The target, an acid phosphatase from Acetobacteraceae: MRSPPLLRLRHVLLAVPALLAACSHPASRDLAAPDKTTPDLTARDLPDERLSLATPPQRKSAMQEADDRIFRQTRALEGSPRWTLATLDADLRPGPFLRGFSCASGFRIDASEAPHLVQLLTLMGKAESVRTSEEKHFWSRPRPFIGNESPICVPRDAHLAQSPAYPSGHTIAGYSTALVLSALLPERKAELLQRGRVIGESRIVCGVHWASDVAAGYQAAGAFAVATLQNPAIRALMPAARAELLAMQKKGDKPDAARCAAEADAAAHSPFTAPVSPEH

The starting design, a 92-residue minibinder: DDDDDEKKQKKLEKQAKKVFEDVDEFLEELEKNGIPDNDSEVMDEQFKLLMQQLDLYKKLMPFNTEEAKKTMKKLEDKFDPLYDIFFEPFFY

A model of the two together, with the target as the first chain:
């Protein structure tokens, strides 16, 4: 309920500034207020990937054989810097996750300074998680570490073991975010998309996904990002999210140099295309 | 102006205290009853609480006072565990 003393003459004055906010300056209007008339992005706005993704590789297929080989070979990375990065890339909390794009963007990204970007990614993530869960349970593909004692880069627990592999959810989140960030910082799109690729590849190095789960994840991420960027609620957040990124860019805090070196090395040694080297 | 800003901040601090209580109550309820599989109502309440936290965070940012910064930090601390419940089961 509005307080009458707070609404008296100030309502007239606030209405005048609010009407003047029809100018092009967004700072004259509080974008933090909930907009009940703008529907949020939902899973129904995203395509049903059960139709657009191929089935997971079948037993004895060439792709399953490649998946098996890549899983076995990447176990040699246990204890390497690449393995450490793969563990870091498993963390989807907004702070660590967005910091993981700092090197690609060329400046330190802090989620605490970007609540509109965090809101945008939370809306997308909610819709993606529903679609991804439906697709995972539809195919019910076992993960590479099921039925063996091969090392993985995260704790082996029941929730992970029971969660189906196809398509890779972390790959979807990482690459769709890279695509959104590329739209917000187009001058850095190549670097941001490369980082999104490495986040997906971290799942392979980690041993929690088949290479084909990750490839399907990139395809799903692309379709989800297109639908996300066309959504009115998402589009309404984009100017503020871009402004947050540009403010951090202007502030100019440098990313961690050791992290950037590790990310660059990872980008140069894809498990899809390069022999595994434990030195990386 | 200065008095209006102080009143606005105090109102937001009061709203934040309510949100902290709601988040704690939600987490306690989930601990007692478990996380229901595919329960859209639980996911919608979880999402609503996440959005309330972001809304308050955005409204507190311009004040740049020590009290506002402490409240913003607490909002961040409450956000992460709630966020993990929201996404973890679906992205593994």
């Amino acid at each position: 309920m509005r307080s009458p003393p707070l609404l008296r003459l100030r309502h007239v004055l606030l209405a005048v500034p609010a009407l003047l906010a029809a100018c092009s300056h967004p700072a004259s209007r509080d974008l933090a207020a909930p907009d009940k008339t703008t529907p949020d992005l939902t899973a129904r706005d995203l395509p049903d990937e059960r139709l657009s993704l191929a089935t997971p590789p079948q037993r004895k297929s060439a792709m399953q054989e490649a998946d098996d080989r890549i899983f076995r070979q990447t176990r040699a990375l246990e204890g390497s810097p690449r393995w450490t990065l793969a563990t870091l890339d498993a963390d989807l909390r907004p702070g660590p996750f967005l910091r993981g794009f700092s090197c690609a963007s060329g400046f330190r990204i802090d989620a605490s300074e970007a609540p509109h970007l965090v809101q945008l990614l939370t809306l997308m993530g909610k819709a993606e998680s529903v679609r991804t869960s439906e697709e995972k349970h539809f195919w019910s593909r076992p993960r590479p570490f099921i039925g063996n004692e091969s090392p993985i880069c995260v704790p082996r627990d029941a929730h992970l073991a029971q969660s189906p592999a196809y398509p890779s959810g972390h790959t979807i989140a990482g690459y769709s975010t890279a695509l959104v960030l590329s739209a917000l910082l187009p001058e850095r799109k190549a670097e941001l998309l490369q980082r999104g690729r490495v986040i997906g590849e971290s799942r392979i190095v980690c041993g929690v996904h088949w290479a084909s789960d990750v490839a399907a994840g990139y395809q799903a991420a692309g379709a989800f990002a297109v639908a996300t960027l066309q959504n009115p609620a998402i589009r309404a957040l984009m100017p503020a999210a871009r402004a947050e990124l540009l403010a951090m860019q202007k502030k100019g805090d440098k990313p961690d140099a050791a992290r950037c070196a590790a990310e660059a090395d990872a980008a140069a040694h894809s498990p899809f295309t390069a022999p595994v080297s434990p030195e990386h | 102006d200065d008095d209006d800003d102080e009143k606005k901040q105090k109102k937001l601090e009061k709203q934040a205290k309510k949100v902290f209580e709601d988040v704690d109550e939600f987490l306690e309820e989930l601990e007692k009853n478990g996380i229901p599989d595919n329960d859209s109502e639980v996911m919608d309440e979880q999402f609503k609480l996440l959005m309330q936290q972001l809304d308050l965070y955005k409204k507190l940012m311009p004040f740049n006072t020590e009290e506002a910064k402490k409240t913003m930090k607490k909002l961040e601390d409450k956000f992460d565990p709630l966020y993990d419940i929201f996404f973890e089961p679906f992205f593994y």

The site is largely helical. Binder helices 2 and 3 lie along target P115, V118, T122 and K126, while the binder's tail reaches target R143 and H170. All structures and outcomes here are computed, and none is measured.

## Mutant 1

Q: Binder S40 and E88 make no steady target contact. What follows from S to I at position 40 and E to Y at position 88?

A: The modelled interface improves, and this becomes the working design. The binder shifts, with I40 against target V130 and Y88 against target H159. Either replacement may help by burying more surface.

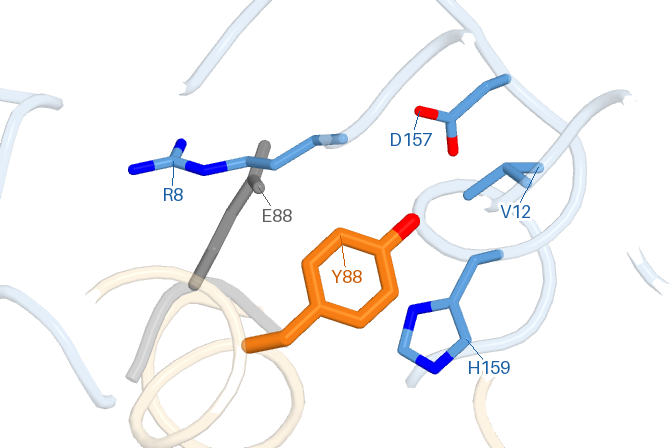
E to Y at position 88, old side chain gray and new orange, with target D157 and H159 in blue. Throughout, dashed lines are the polar contacts of just the one model drawn; the text follows the consensus of the predictions, so the two can differ.

## Mutant 2

Q: Binder Y57 hydrogen-bonds to the target's S112 backbone and touches P115; binder F91 touches target L92. What about Y to E at position 57 with F to M at position 91?

A: A large predicted loss. The model cannot place the binder reliably, perhaps because one or both rings anchor it.

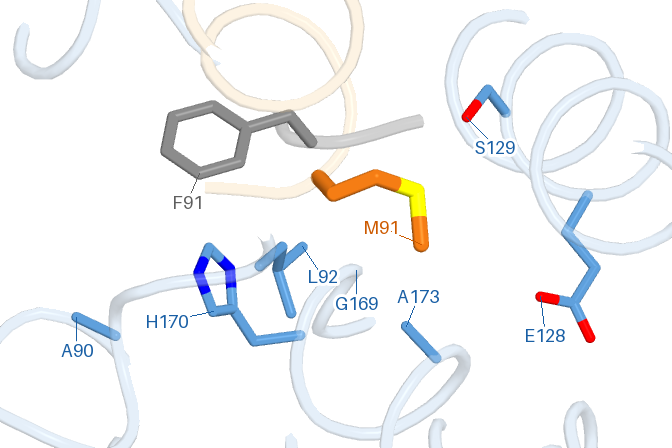
F to M at position 91, with target L92, E128 and S129.

## Mutant 3

Q: Binder F87 rests on target G125. Binder Y92 touches target L160, and its backbone hydrogen-bonds to R143 and S163. How do F to L at position 87 and Y to M at position 92 fare?

A: They are predicted to be harmless, but are not kept. L87 still covers G125, and M92 retains the backbone bonds while touching target H170. Neither ring seems essential.

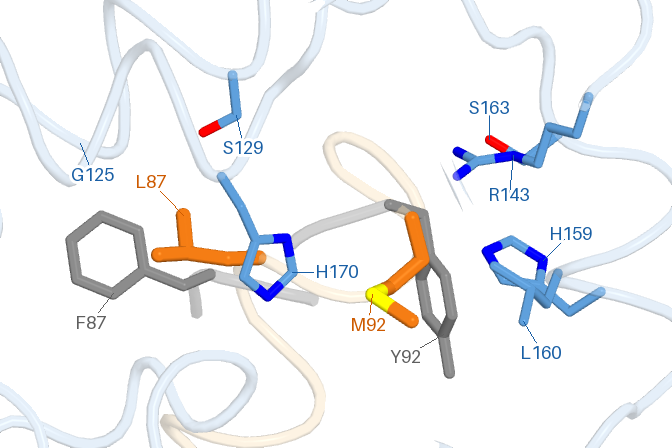
F to L at position 87 and Y to M at position 92, with target G125, R143 and H170.

## Mutant 4

Q: Binder N38 hydrogen-bonds to target S133 and H137; binder F47 meets target T122, L123 and K126. What do N to Q at position 38 and F to M at position 47 do?

A: Predicted binding hardly changes, and the working design stands. Q38 bonds to H137 alone. M47 reaches the same residues as the ring, suggesting that a flexible hydrophobic chain suffices.

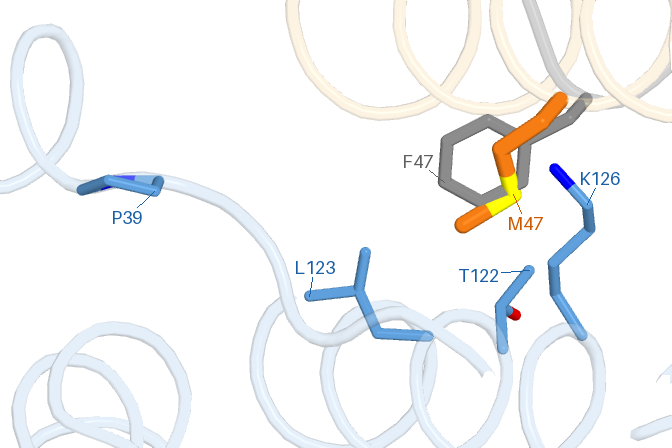
F to M at position 47, with target T122, L123 and K126.

## Mutant 5

Q: Binder G34 has no steady contact, while N38 bonds to target S133 and H137. What about G to L at position 34 with N to E at position 38?

A: The modelled interface holds level, and neither is kept. E38 preserves both bonds, probably as an acceptor, while L34 only grazes target L9 and R10.

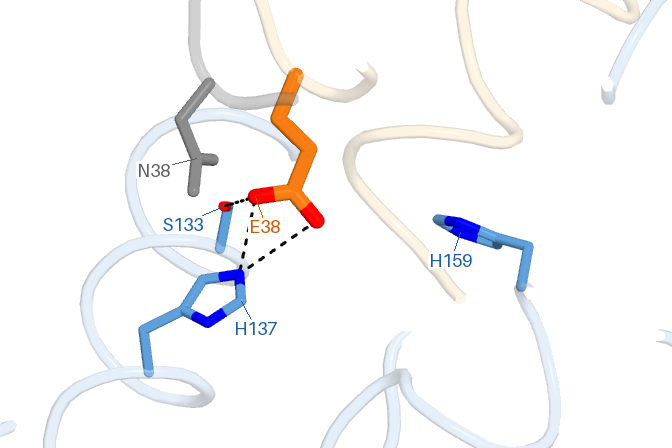
N to E at position 38, with target S133 and H137.

## Mutant 6

Q: Binder E31 lacks a target partner; Y92 contacts target R143, L160 and S163. What comes of E to K at position 31 and Y to N at position 92?

A: The pair is predicted to be harmless and is left behind. K31 stays unengaged. N92 loses S163 but keeps L160 and the backbone bond to R143, which plausibly needs no particular side chain.

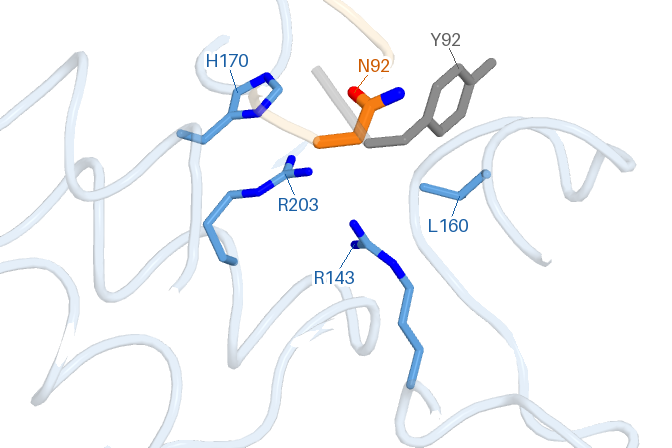
Y to N at position 92, with target R143 and L160.

## Mutant 7

Q: Binder Y57 engages target S112 and P115, whereas I85 has no steady contact. How do Y to H at position 57 and I to V at position 85 fare?

A: This mutant is less likely to bind, by the model, and is dropped. The pose shifts, yet H57 keeps both contacts and V85 gains none, so the contacts leave the loss unexplained.

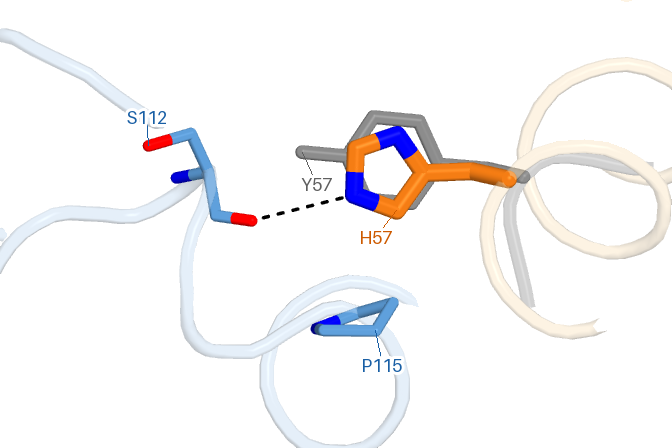
Y to H at position 57, with target S112 and P115.

## Mutant 8

Q: Binder D44 forms a salt bridge with target K126; binder F79 lies against target P94 and V118. What about D to E at position 44 with F to I at position 79?

A: Together they are predicted to impair binding, so the working design stays. E44 keeps the bridge, but I79 loses its contacts and binder L54 leaves target P115. Lost hydrophobic packing may outweigh a new bridge from binder D80 to target R93.

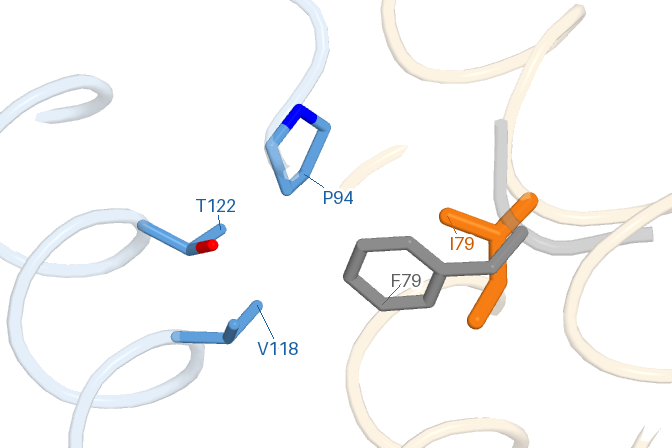
F to I at position 79, with target P94 and V118.

## Mutant 9

Q: Binder I35 makes no lasting contact; Y83 sits against target R93, P94 and T122. What follows from I to M at position 35 and Y to S at position 83?

A: The modelled interface deteriorates sharply, and both are discarded. M35 reaches target L6, but S83 merely brushes P94, and binder N38, M51 and Y57 lose contacts. The tyrosine's bulk probably helps seat the whole binder.

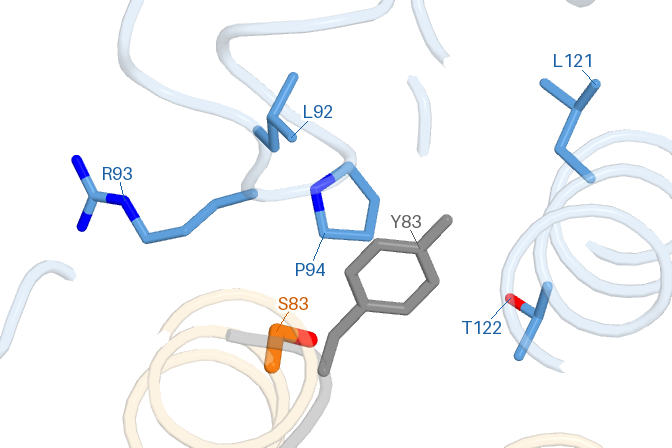
Y to S at position 83, with target R93, P94 and T122.

## Mutant 10

Q: Binder V42 has no steady partner; D84 touches target R93, near the like-charged target D91. What do V to M at position 42 and D to E at position 84 do?

A: Little changes in the prediction, and neither is kept. M42 finds no partner, and E84 still touches R93, as seems reasonable for so similar a residue.

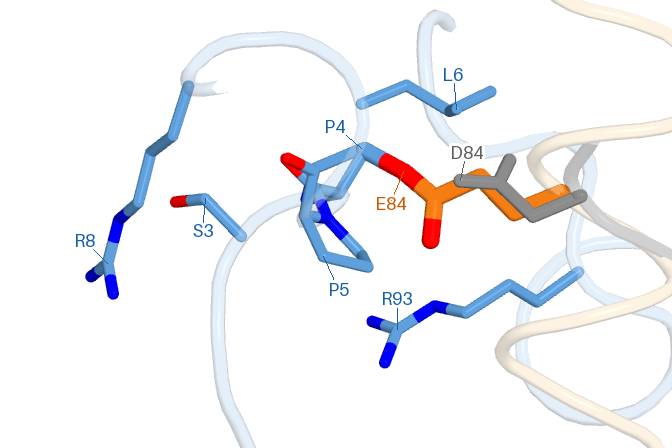
D to E at position 84, with target R8 and R93.

## Mutant 11

Q: Binder L50 skims target T122, and binder M51 presses against it. What about L to R at position 50 with M to E at position 51?

A: The mutant is far less likely to bind, by the model, and is rejected. No dependable pose emerges. Burying charge against T122 is probably costly, though either replacement could be responsible.

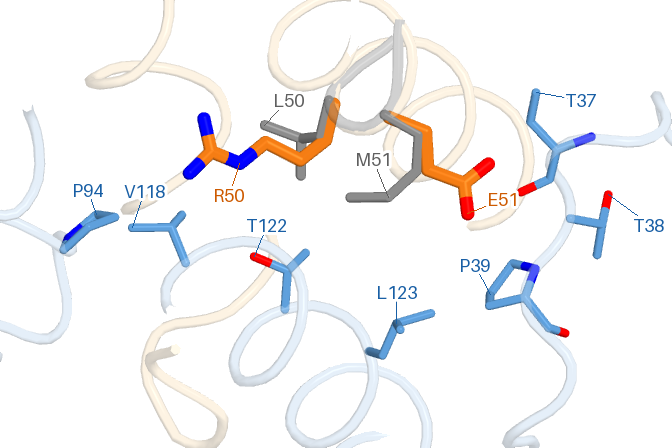
L to R at position 50 and M to E at position 51, overlaid on the earlier pose, with target V118 and T122.

## Mutant 12

Q: Binder K58 touches target P115 and H116 and hydrogen-bonds to Q119; binder F87 covers target G125. How do K to L at position 58 and F to E at position 87 fare?

A: They are predicted to be very harmful and are dropped. L58 keeps the packing without the hydrogen bond, and E87 meets target L92 instead of G125. The missing bond, the loss of nonpolar cover over glycine, or both may be the cause.

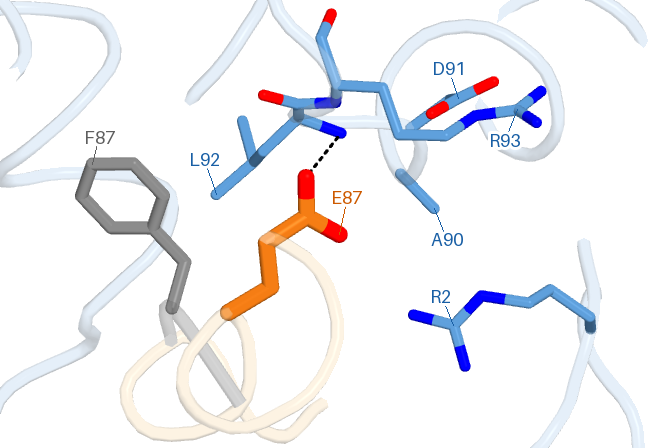
F to E at position 87, with target D91, L92 and R93.

## Mutant 13

Q: Binder K32 has no steady contact; Y57 meets target P115 and the S112 backbone. What comes of K to V at position 32 and Y to S at position 57?

A: The predicted loss is large, so neither stays. V32 is unengaged, and S57 touches P115 but loses the hydrogen bond. Serine is probably too short to stand in for tyrosine.

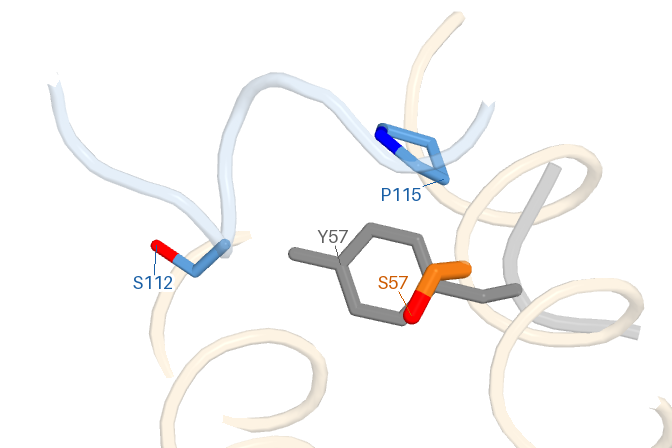
Y to S at position 57, with target S112 and P115.

## Mutant 14

Q: Binder D84 touches target R93, and binder F90 touches target S129. What about D to E at position 84 with F to H at position 90?

A: Predicted binding is about the same, and the working design stands. Both contacts persist, and H90 adds a hydrogen bond to target S133, which may only repay the cost of displacing water.

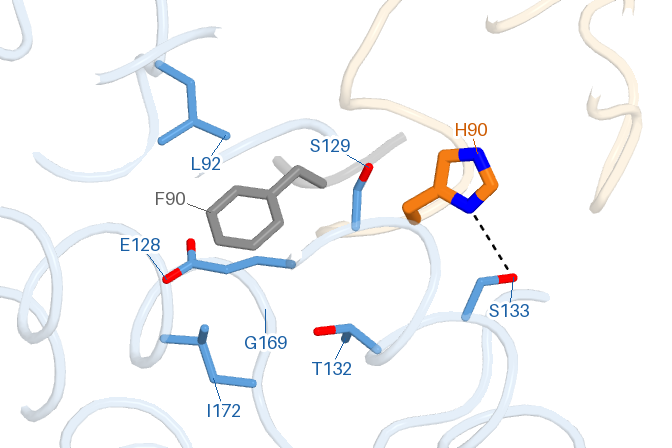
F to H at position 90, with target S129 and S133.

## Mutant 15

Q: Binder D37 grazes target H137 and H159; binder D44 pairs with target K126. What follows from D to Y at position 37 and D to E at position 44?

A: The pair is predicted to improve binding and joins the working design. Y37 lies against H159 and E44 keeps the bridge, while binder F91 leaves target L92 as the pose shifts. Ring packing on histidine is a plausible reason, but neither replacement is tested alone.

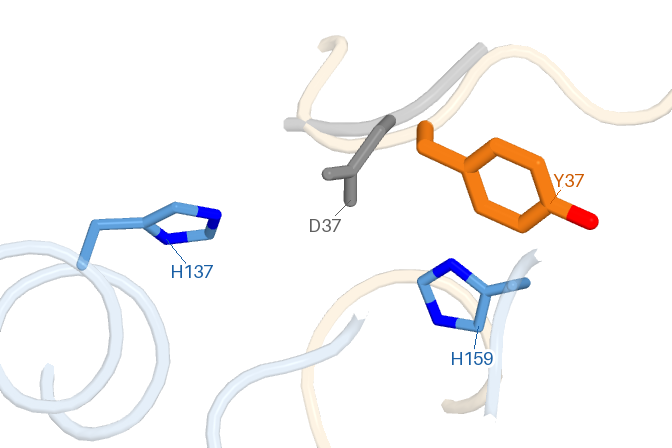
D to Y at position 37, with target H137 and H159.

## What the predictions favor

The best design is mutant 15, carrying Y37, I40, E44 and Y88: DDDDDEKKQKKLEKQAKKVFEDVDEFLEELEKNGIPYNDIEVMEEQFKLLMQQLDLYKKLMPFNTEEAKKTMKKLEDKFDPLYDIFFYPFFY

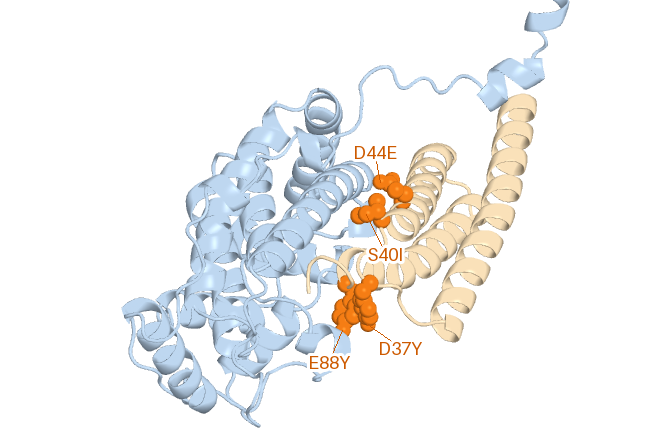
The final complex, target pale blue and binder pale orange, with side chains that differ from the start as orange spheres.

The predictions favor a hydrophobic core along target P94 and P115 to K126, supplied by binder F47, M51, L54, F79, Y83 and F87. Around it they favor binder Y57 reaching the target's S112 backbone, K58 bonding to target Q119, and an acid at position 44 facing target K126. Both predicted gains include a tyrosine against target H159, from position 37 or 88, and one also sets isoleucine at 40 against target V130.

The binder appears to tolerate methionine at 47, leucine at 87, histidine at 90, other hydrogen-bonding residues at 38, and varied side chains at 92, where the backbone does much of the bonding.

Because replacements come in pairs, individual blame is uncertain. Still, the predictions argue against replacing Y57, shrinking the rings at 79 or 83, and putting charge at 50, 51 or 87.